Biochemist: The target is uroporphyrin-III C-methyltransferase: MSMITIKRVYSDPEDADGFRVLVDRIWPRGMSKENAKLDLWMKDVAPSNELRKWFSHDPDKWDEFKTRYLKELEDKKELITHLKSLEYTNKTLTLIYSARDEKHNNAVVLRELLNKTLGD

The starting binder is: MELDASGMTKEERDALRRLSLRVTYRAVKAVENSKKLSEAEKREALEVIFEALKIITKGLWKAEQ

A model of the two together, with the target as the first chain:
């Protein structure tokens, strides 16, 4: 049985995390590559800089952010397939993100998308 | 098996990554769209395809460290 989880990059890495992929465009401030324990940085799957700046972590924009990010992801099907392959081959895929808001971030949208496609 | 990408330039690694993702996506679609493969055969084919991608991308990531 495979699963997709999300975790803040500043939380301690655990073996249960499985394959750890950073899905932010910008490297997390104050984090070394050694301490992040990432298996992959997939910056191209992250929201565009324009979308990120427009959203500015504003919860009132969350529904529109989800819609616009999902539209961007329609052009990135190869990356979505890659993420599904990582879930399939590693038992657990953990989407790593840096945002403080654990409920309104790009990793939440990605997990929802991946759970709607093949691979569970 | 592991890909040793340590002698590749960044441009070569980026090109291999891009090509590998494209090939994988098309192979997955071909398997999914097959009318002749059983569900078990499709699952086996996907395992082979995904393991190949894992080997390539792990080697590329290791070389970037």
């Amino acid at each position: 049985m495979s699963m997709i989880t999300i975790k803040r990059v500043y939380s301690d890495p655990e073996d249960a995390d499985g394959f750890r992929v950073l899905v932010d465009r910008i490297w997390p401030r104050g984090m070394s590559k050694e301490n992040a324990k990432l298996d992959l940085w997939m910056k191209d799957v992250a929201p565009s800089n324009e979308l990120r700046k427009w959203f500015s972590h504003d919860p009132d924009k969350w529904d529109e952010f989800k819609t616009r990010y999902l539209k961007e992801l329609e052009d990135k099907k190869e990356l979505i397939t890659h993420l599904k392959s990582l879930e399939y081959t590693n038992k657990t895929l953990t989407l790593i993100y840096s945002a403080r808001d654990e409920k309104h971030n790009n990793a939440v949208v990605l997990r929802e998308l991946l759970n709607k496609t093949l691979g569970d | 098996m592991e890909l040793d990408a340590s002698g590749m330039t960044k441009e070569e690694r980026d090109a291999l990554r891009r090509l590998s993702l494209r090939v994988t996506y098309r192979a997955v679609k071909a398997v999914e769209n097959s009318k002749k493969l059983s569900e078990a055969e499709k699952r086996e084919a996907l395992e082979v395809i995904f393991e190949a991608l894992k080997i390539i991308t792990k080697g590329l990531w290791k070389a970037e460290q």

Structural biologist: All structures and binding effects here are computed, and confirming them would take experiments.

Biochemist: The first mutant of the binder carries E47K and W61L. E47 hydrogen-bonds to target Y88, while W61 lies across target L38, D39, L40 and W41, bonding to the backbone of the first two. Up, down, or flat: where does predicted binding go?

Structural biologist: Flat, so the starting design remains the running best. K47 still rests against target Y88, but L61 only grazes target D39. New contacts with target L118 and T89 may offset the loss.

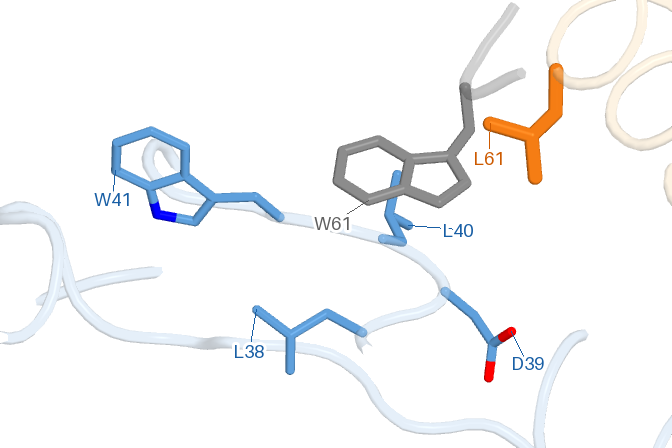
W61L beside target L38, D39, L40 and W41, with the old side chain gray, the new one orange and target residues blue. Throughout, dashed lines are the polar contacts of just the one model drawn; the discussion ignores those that don't recur across predictions.

Biochemist: Next come L21V, T24S, F50W and L53F. L21 and L53 contact target H82, T24 brushes target T81, and F50 sits against target S85 and Y88. Do these substitutions weaken predicted binding?

Structural biologist: Yes, they do. The mutant has no reliable placement on the target. The larger rings at 50 and 53 might crowd the target helix, but no single substitution can be blamed.

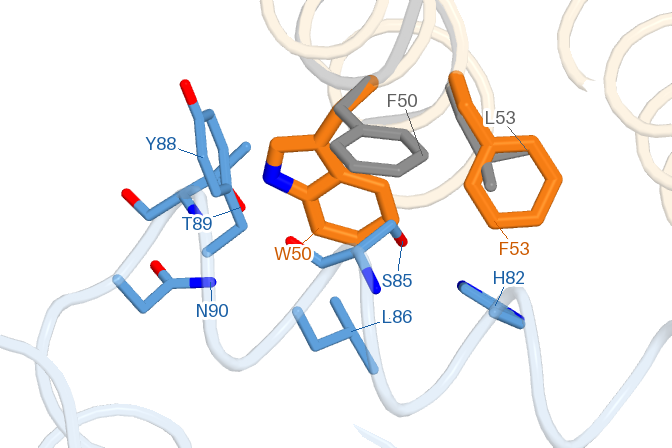
F50W and L53F overlaid on the earlier pose, with target H82, S85, L86, Y88, T89 and N90.

Biochemist: Binder Y25 lies against target K77 and E78, and Q65 grazes target K33. With Y25E and Q65W, is the mutant expected to bind less or more avidly than the running best?

Structural biologist: Less avidly, and its position is uncertain. Glutamate at 25 removes a broad ring and puts negative charge near target E78, a plausible cost, though Q65W may contribute.

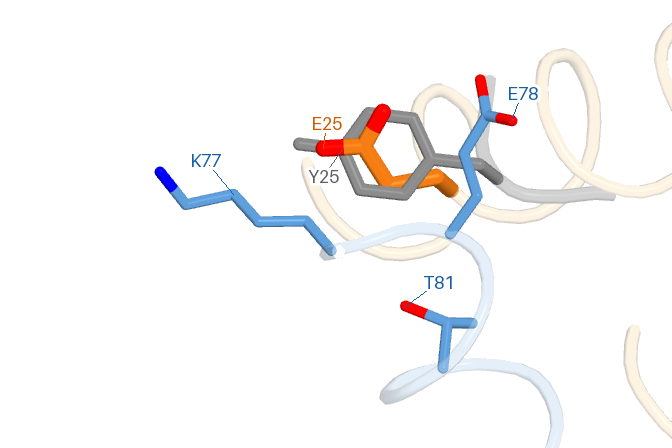
Y25E with target K77, E78 and T81.

Biochemist: A15E and A52P alter the binder's first and second helices, where neither alanine steadily touches the target. How would you describe their impact on modelled binding?

Structural biologist: Positive, most likely, and large; this becomes the running best. Neither new residue makes steady contact either. Elsewhere, binder R43 and K54 gain backbone-mediated hydrogen bonds with target Y88 and T89, respectively, while E47 loses its bond to target Y88 and W61 its bond to target D39. Proline often bends helices and might reposition this one, but the two substitutions' effects cannot be separated.

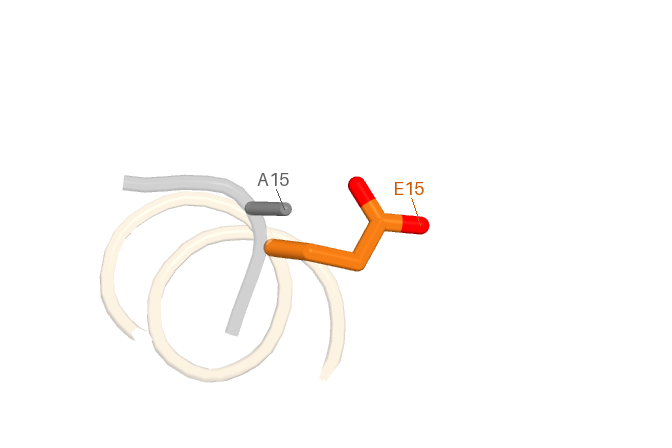
A15E, with no target residue close enough to draw.

Biochemist: On that background come E32H, F50H, L53F and K54R. E32 brushes target L118, F50 meets target S85 and Y88, L53 meets target H82, and K54 bonds to target T89's backbone. Is predicted binding lower or higher?

Structural biologist: Much lower, with no trustworthy docked arrangement. A smaller, more polar ring at 50 may suit that patch poorly, though the other substitutions could matter too.

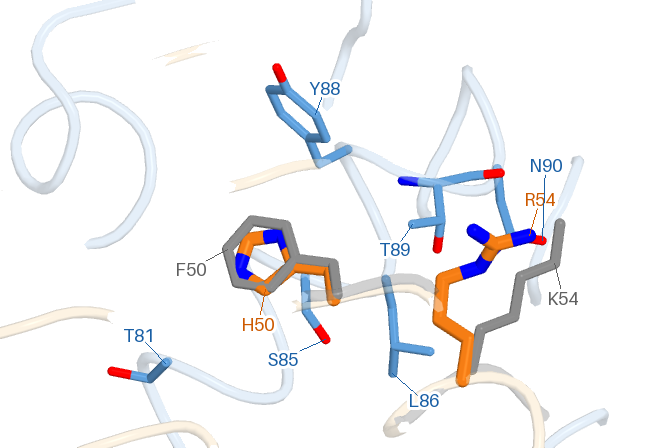
F50H and K54R overlaid on the earlier pose, with target T81, S85, L86, Y88, T89 and N90.

Biochemist: E32R and E64Q replace glutamates that lightly touch target L118 and K33, respectively. Is computed binding up, down, or flat?

Structural biologist: Down, sharply. Neither replacement keeps a steady target contact. Losing such faint contacts does not explain so large a drop.

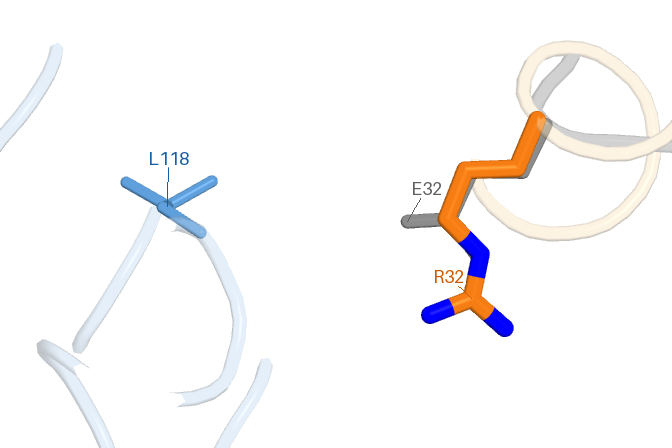
E32R with target L118.

Biochemist: E11, in the binder's first helix, has no lasting target contact. Does E11A weaken predicted binding?

Structural biologist: No, it looks unaffected, and the running best stands. Alanine also stays clear of the interface, which probably explains the tolerance.

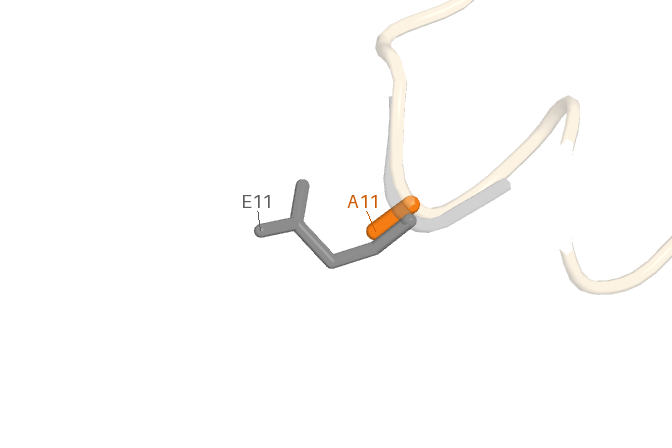
E11A, with no target residue near enough to show.

Biochemist: Consider L21S, R22E, R43K and K54R. L21 rests on target H82, R22 grazes target E78, and R43 and K54 hydrogen-bond with target Y88 and T89. Is this mutant predicted to bind less or more avidly?

Structural biologist: Far less avidly. S21 bonds to target H82 and contacts target E78, but the hydrogen bonds at 43 and 54 disappear. E22 also places a like charge beside target E78. Either cost could outweigh the new bond.

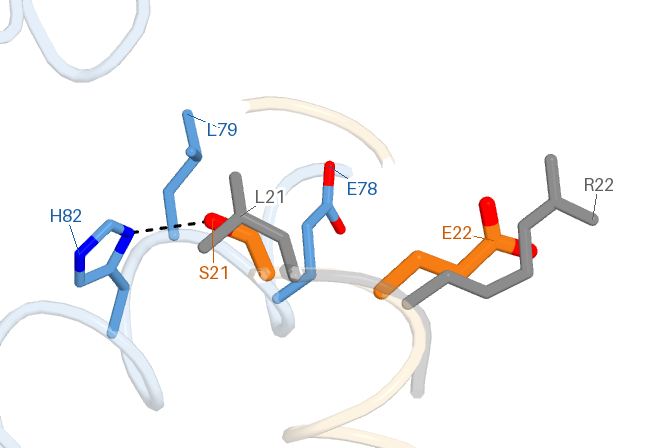
L21S and R22E with target E78, L79 and H82.

Biochemist: L46V and E64N change second-helix residues that skim target Y88 and K33, respectively. What is their expected impact on binding?

Structural biologist: Strongly negative, most likely, and no dependable complex emerges. Valine and asparagine both favor helices less than the residues they replace, so the cause may lie in the binder's own fold.

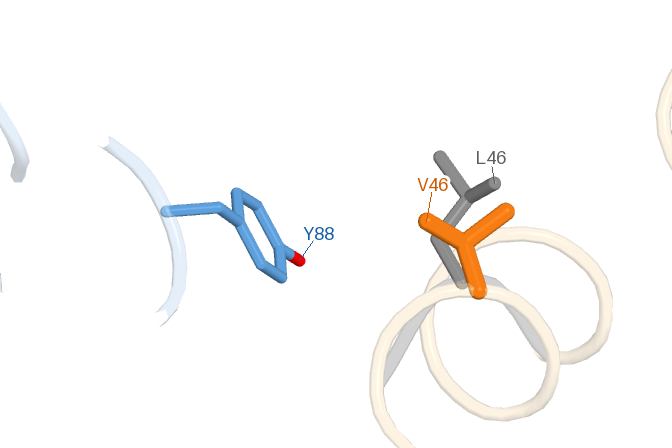
L46V with target Y88.

Biochemist: Binder K54 leans on target T89 and bonds to its backbone. Is modelled binding lower or higher after K54L?

Structural biologist: Higher, making this the running best. L54 gives up the hydrogen bond and only brushes target F19, L86, T89 and N90. This partly hydrophobic patch may prefer an uncharged neighbor to lysine.

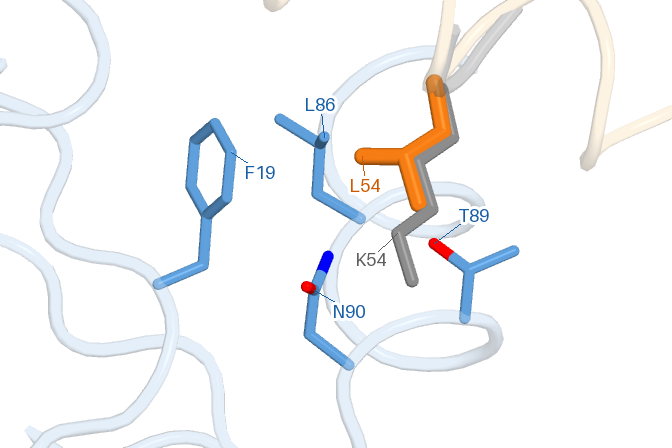
K54L with target F19, L86, T89 and N90.

Biochemist: Now R22Y and F50N, where R22 skims target E78 and F50 presses against target S85 and Y88. Up, down, or flat for predicted binding?

Structural biologist: Down, by a lot. Y22 still only skims target E78, and N50 hydrogen-bonds to target S85. The binder shifts, and its R43 and E47 lose their hold on target Y88. A small amide probably cannot replace the ring's packing, although R22Y may share the blame.

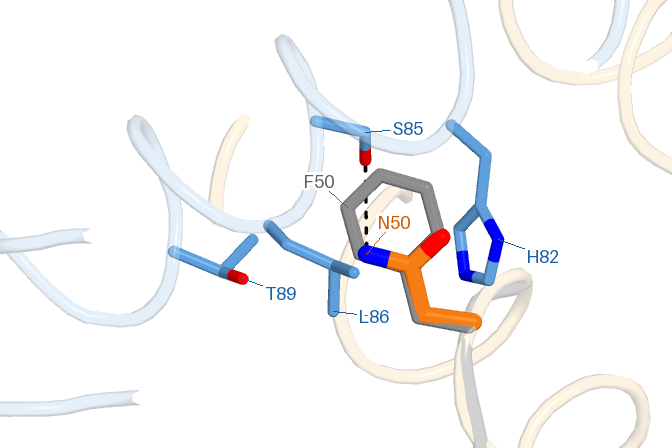
F50N, the old binder overlaid on the new pose, with target H82, S85, L86 and T89.

Biochemist: Take L21E, T24P, R43K and L60D. L21 contacts target H82, T24 grazes target T81, R43 has a backbone hydrogen bond with target Y88, and L60 has no steady target partner. Does this set weaken computed binding?

Structural biologist: Yes, greatly, and the binder cannot be placed with confidence. Proline might disrupt the first helix, and swapping leucines for acids could undermine hydrophobic packing.

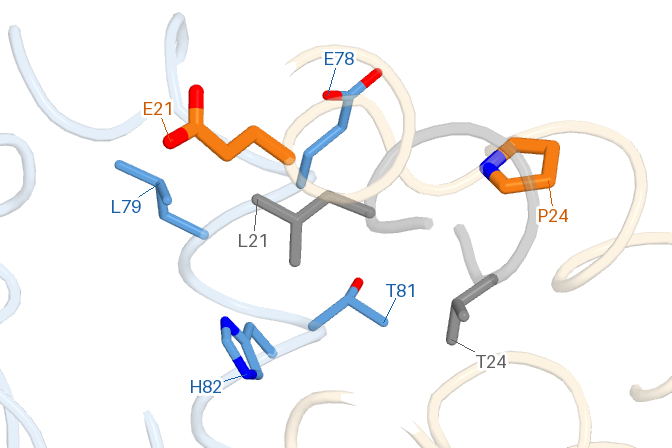
L21E and T24P overlaid on the earlier pose, with target E78, L79, T81 and H82.

Biochemist: What about R22K with F50N? Again, R22 brushes target E78, and F50 covers target S85 and Y88. Should we expect it to bind less or more avidly?

Structural biologist: Far less avidly, by prediction. K22 keeps the light contact, N50 bonds to target S85, and the binder shifts again, with the same losses at target Y88. Since lysine preserves the charge at 22, the shared F50N is the likelier cause.

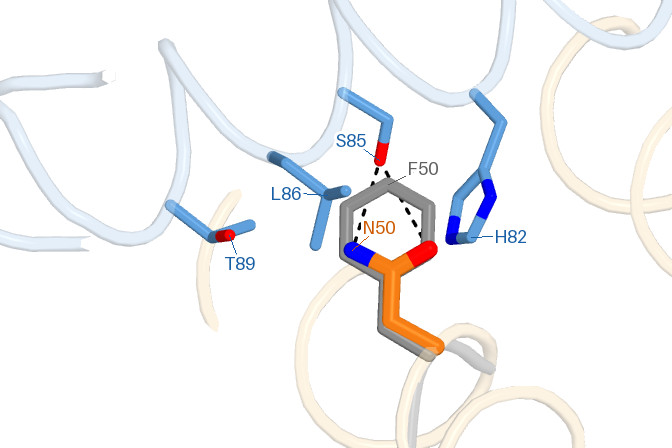
F50N with target H82, S85, L86 and T89, the old binder superimposed on the new pose.

Biochemist: E51 grazes target T89, and L54 grazes target F19, L86, T89 and N90. How would you describe the predicted impact of E51I with L54S?

Structural biologist: Negligible, most likely, so neither is kept. I51 remains marginal, while S54 hydrogen-bonds to target T89. Contacts grow at target L118 and F19 but shrink at target Y88. Position 54 apparently need not be hydrophobic.

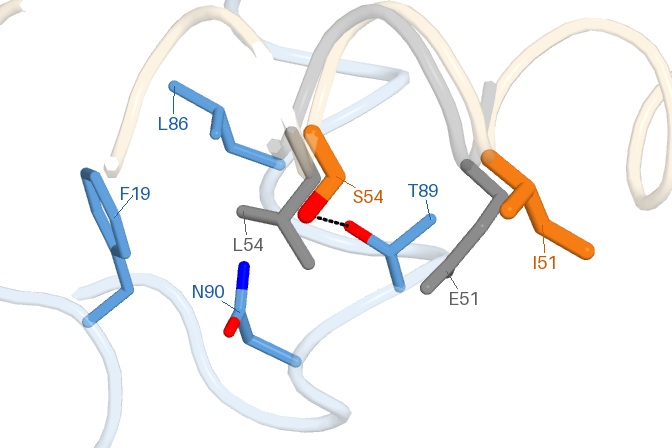
L54S and E51I with target F19, L86, T89 and N90.

Biochemist: Next are E11A, L21Q, E32K and L46Y. Of the old residues, only L21 now has a steady contact, with target H82. Is computed binding lower or higher?

Structural biologist: Higher, and all four enter the running best. Q21 both rests on target H82 and hydrogen-bonds to it, Y46 lies against target Y88 and L118, and K32 brushes that same leucine. Binder R22 gains a salt bridge with target E78, and V28 and F50 reach target L118, though R43 and E47 release target Y88. The added bond and aromatic packing are plausible causes, but neither is isolated.

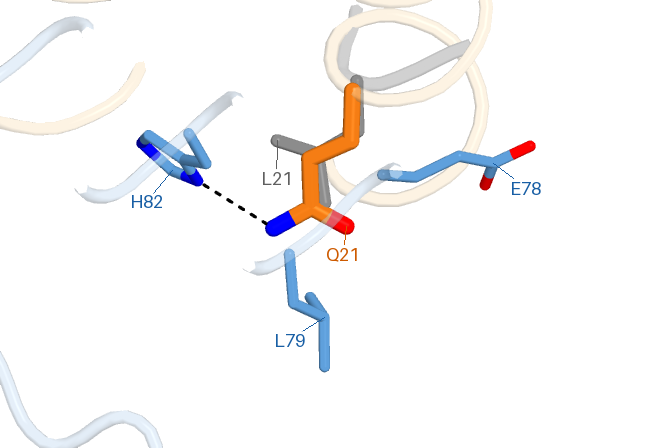
L21Q with target E78, L79 and H82.

Biochemist: Binder E51 just reaches target T89. With E51H, is predicted binding up, down, or flat?

Structural biologist: Flat, so E51 stays. Histidine touches target T89 just as lightly. The salt bridge between binder R22 and target E78 disappears, suggesting it is not essential.

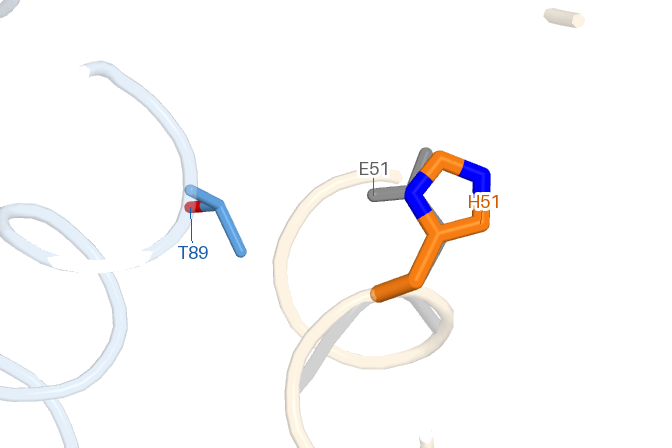
E51H with target T89.

Biochemist: L54 now sits against target T89. Does L54T weaken modelled binding?

Structural biologist: No, it looks unaffected, and leucine is retained. T54 keeps that contact and adds a hydrogen bond to it, while binder K58 meets target F19 and bonds to target N90. This fits a site that accepts various uncharged side chains.

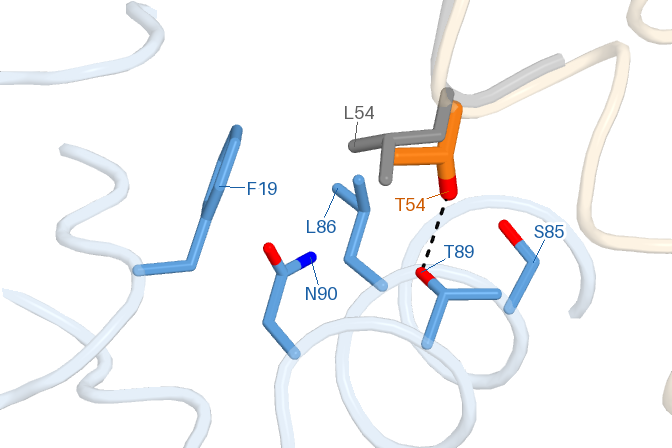
L54T with target F19, S85, L86, T89 and N90.

Biochemist: F50 nestles against target S85, Y88 and L118. Is predicted binding lower or higher after F50I?

Structural biologist: Much lower. I50 merely grazes target S85, binder V28 and Y46 lose their packing against target L118, and Q21 loses its bond to target H82. Hydrophobicity alone seems insufficient: the flat ring's reach probably supports the surrounding interface.

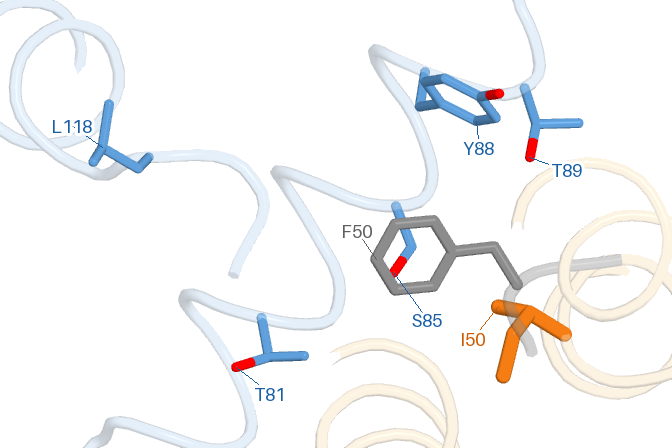
F50I with target T81, S85, Y88, T89 and L118.

Biochemist: Which design comes out best overall?

Structural biologist: The one carrying E11A, A15E, L21Q, E32K, L46Y, A52P and K54L, predicted to bind far better than the start: MELDASGMTKAERDELRRLSQRVTYRAVKAVKNSKKLSEAEKREAYEVIFEPLLIITKGLWKAEQ

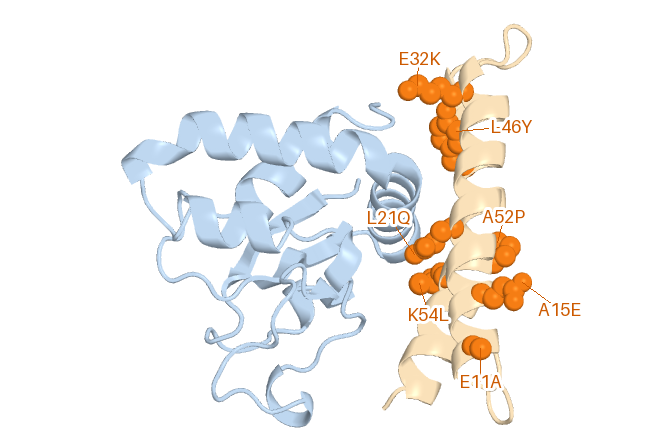
The final complex, target pale blue and binder pale orange, with side chains that differ from the start as orange spheres.

Biochemist: What does this target want from a binder?

Structural biologist: The predictions favor two helices covering the target helix from K77 to N90. The clearest preference is phenylalanine at binder position 50, against target S85, Y88 and L118, accompanied in the best design by aromatic Y46 and small, hydrophobic V28. Target H82 receives packing from binder L53 and hydrogen bonds from Q21 and T57. Binder Y25 lays its ring over target K77, E78 and T81, with positive R22 nearby. W61 covers target L38 to W41, although leucine is tolerated there alongside E47K.

The predictions also favor an uncharged residue at binder position 54, and the E15 and P52 pair despite its lack of direct contact. They argue against replacing F50 and, less certainly because those substitutions come in groups, against acids facing target E78, proline at 24, and pairing V46 with N64 or R32 with Q64.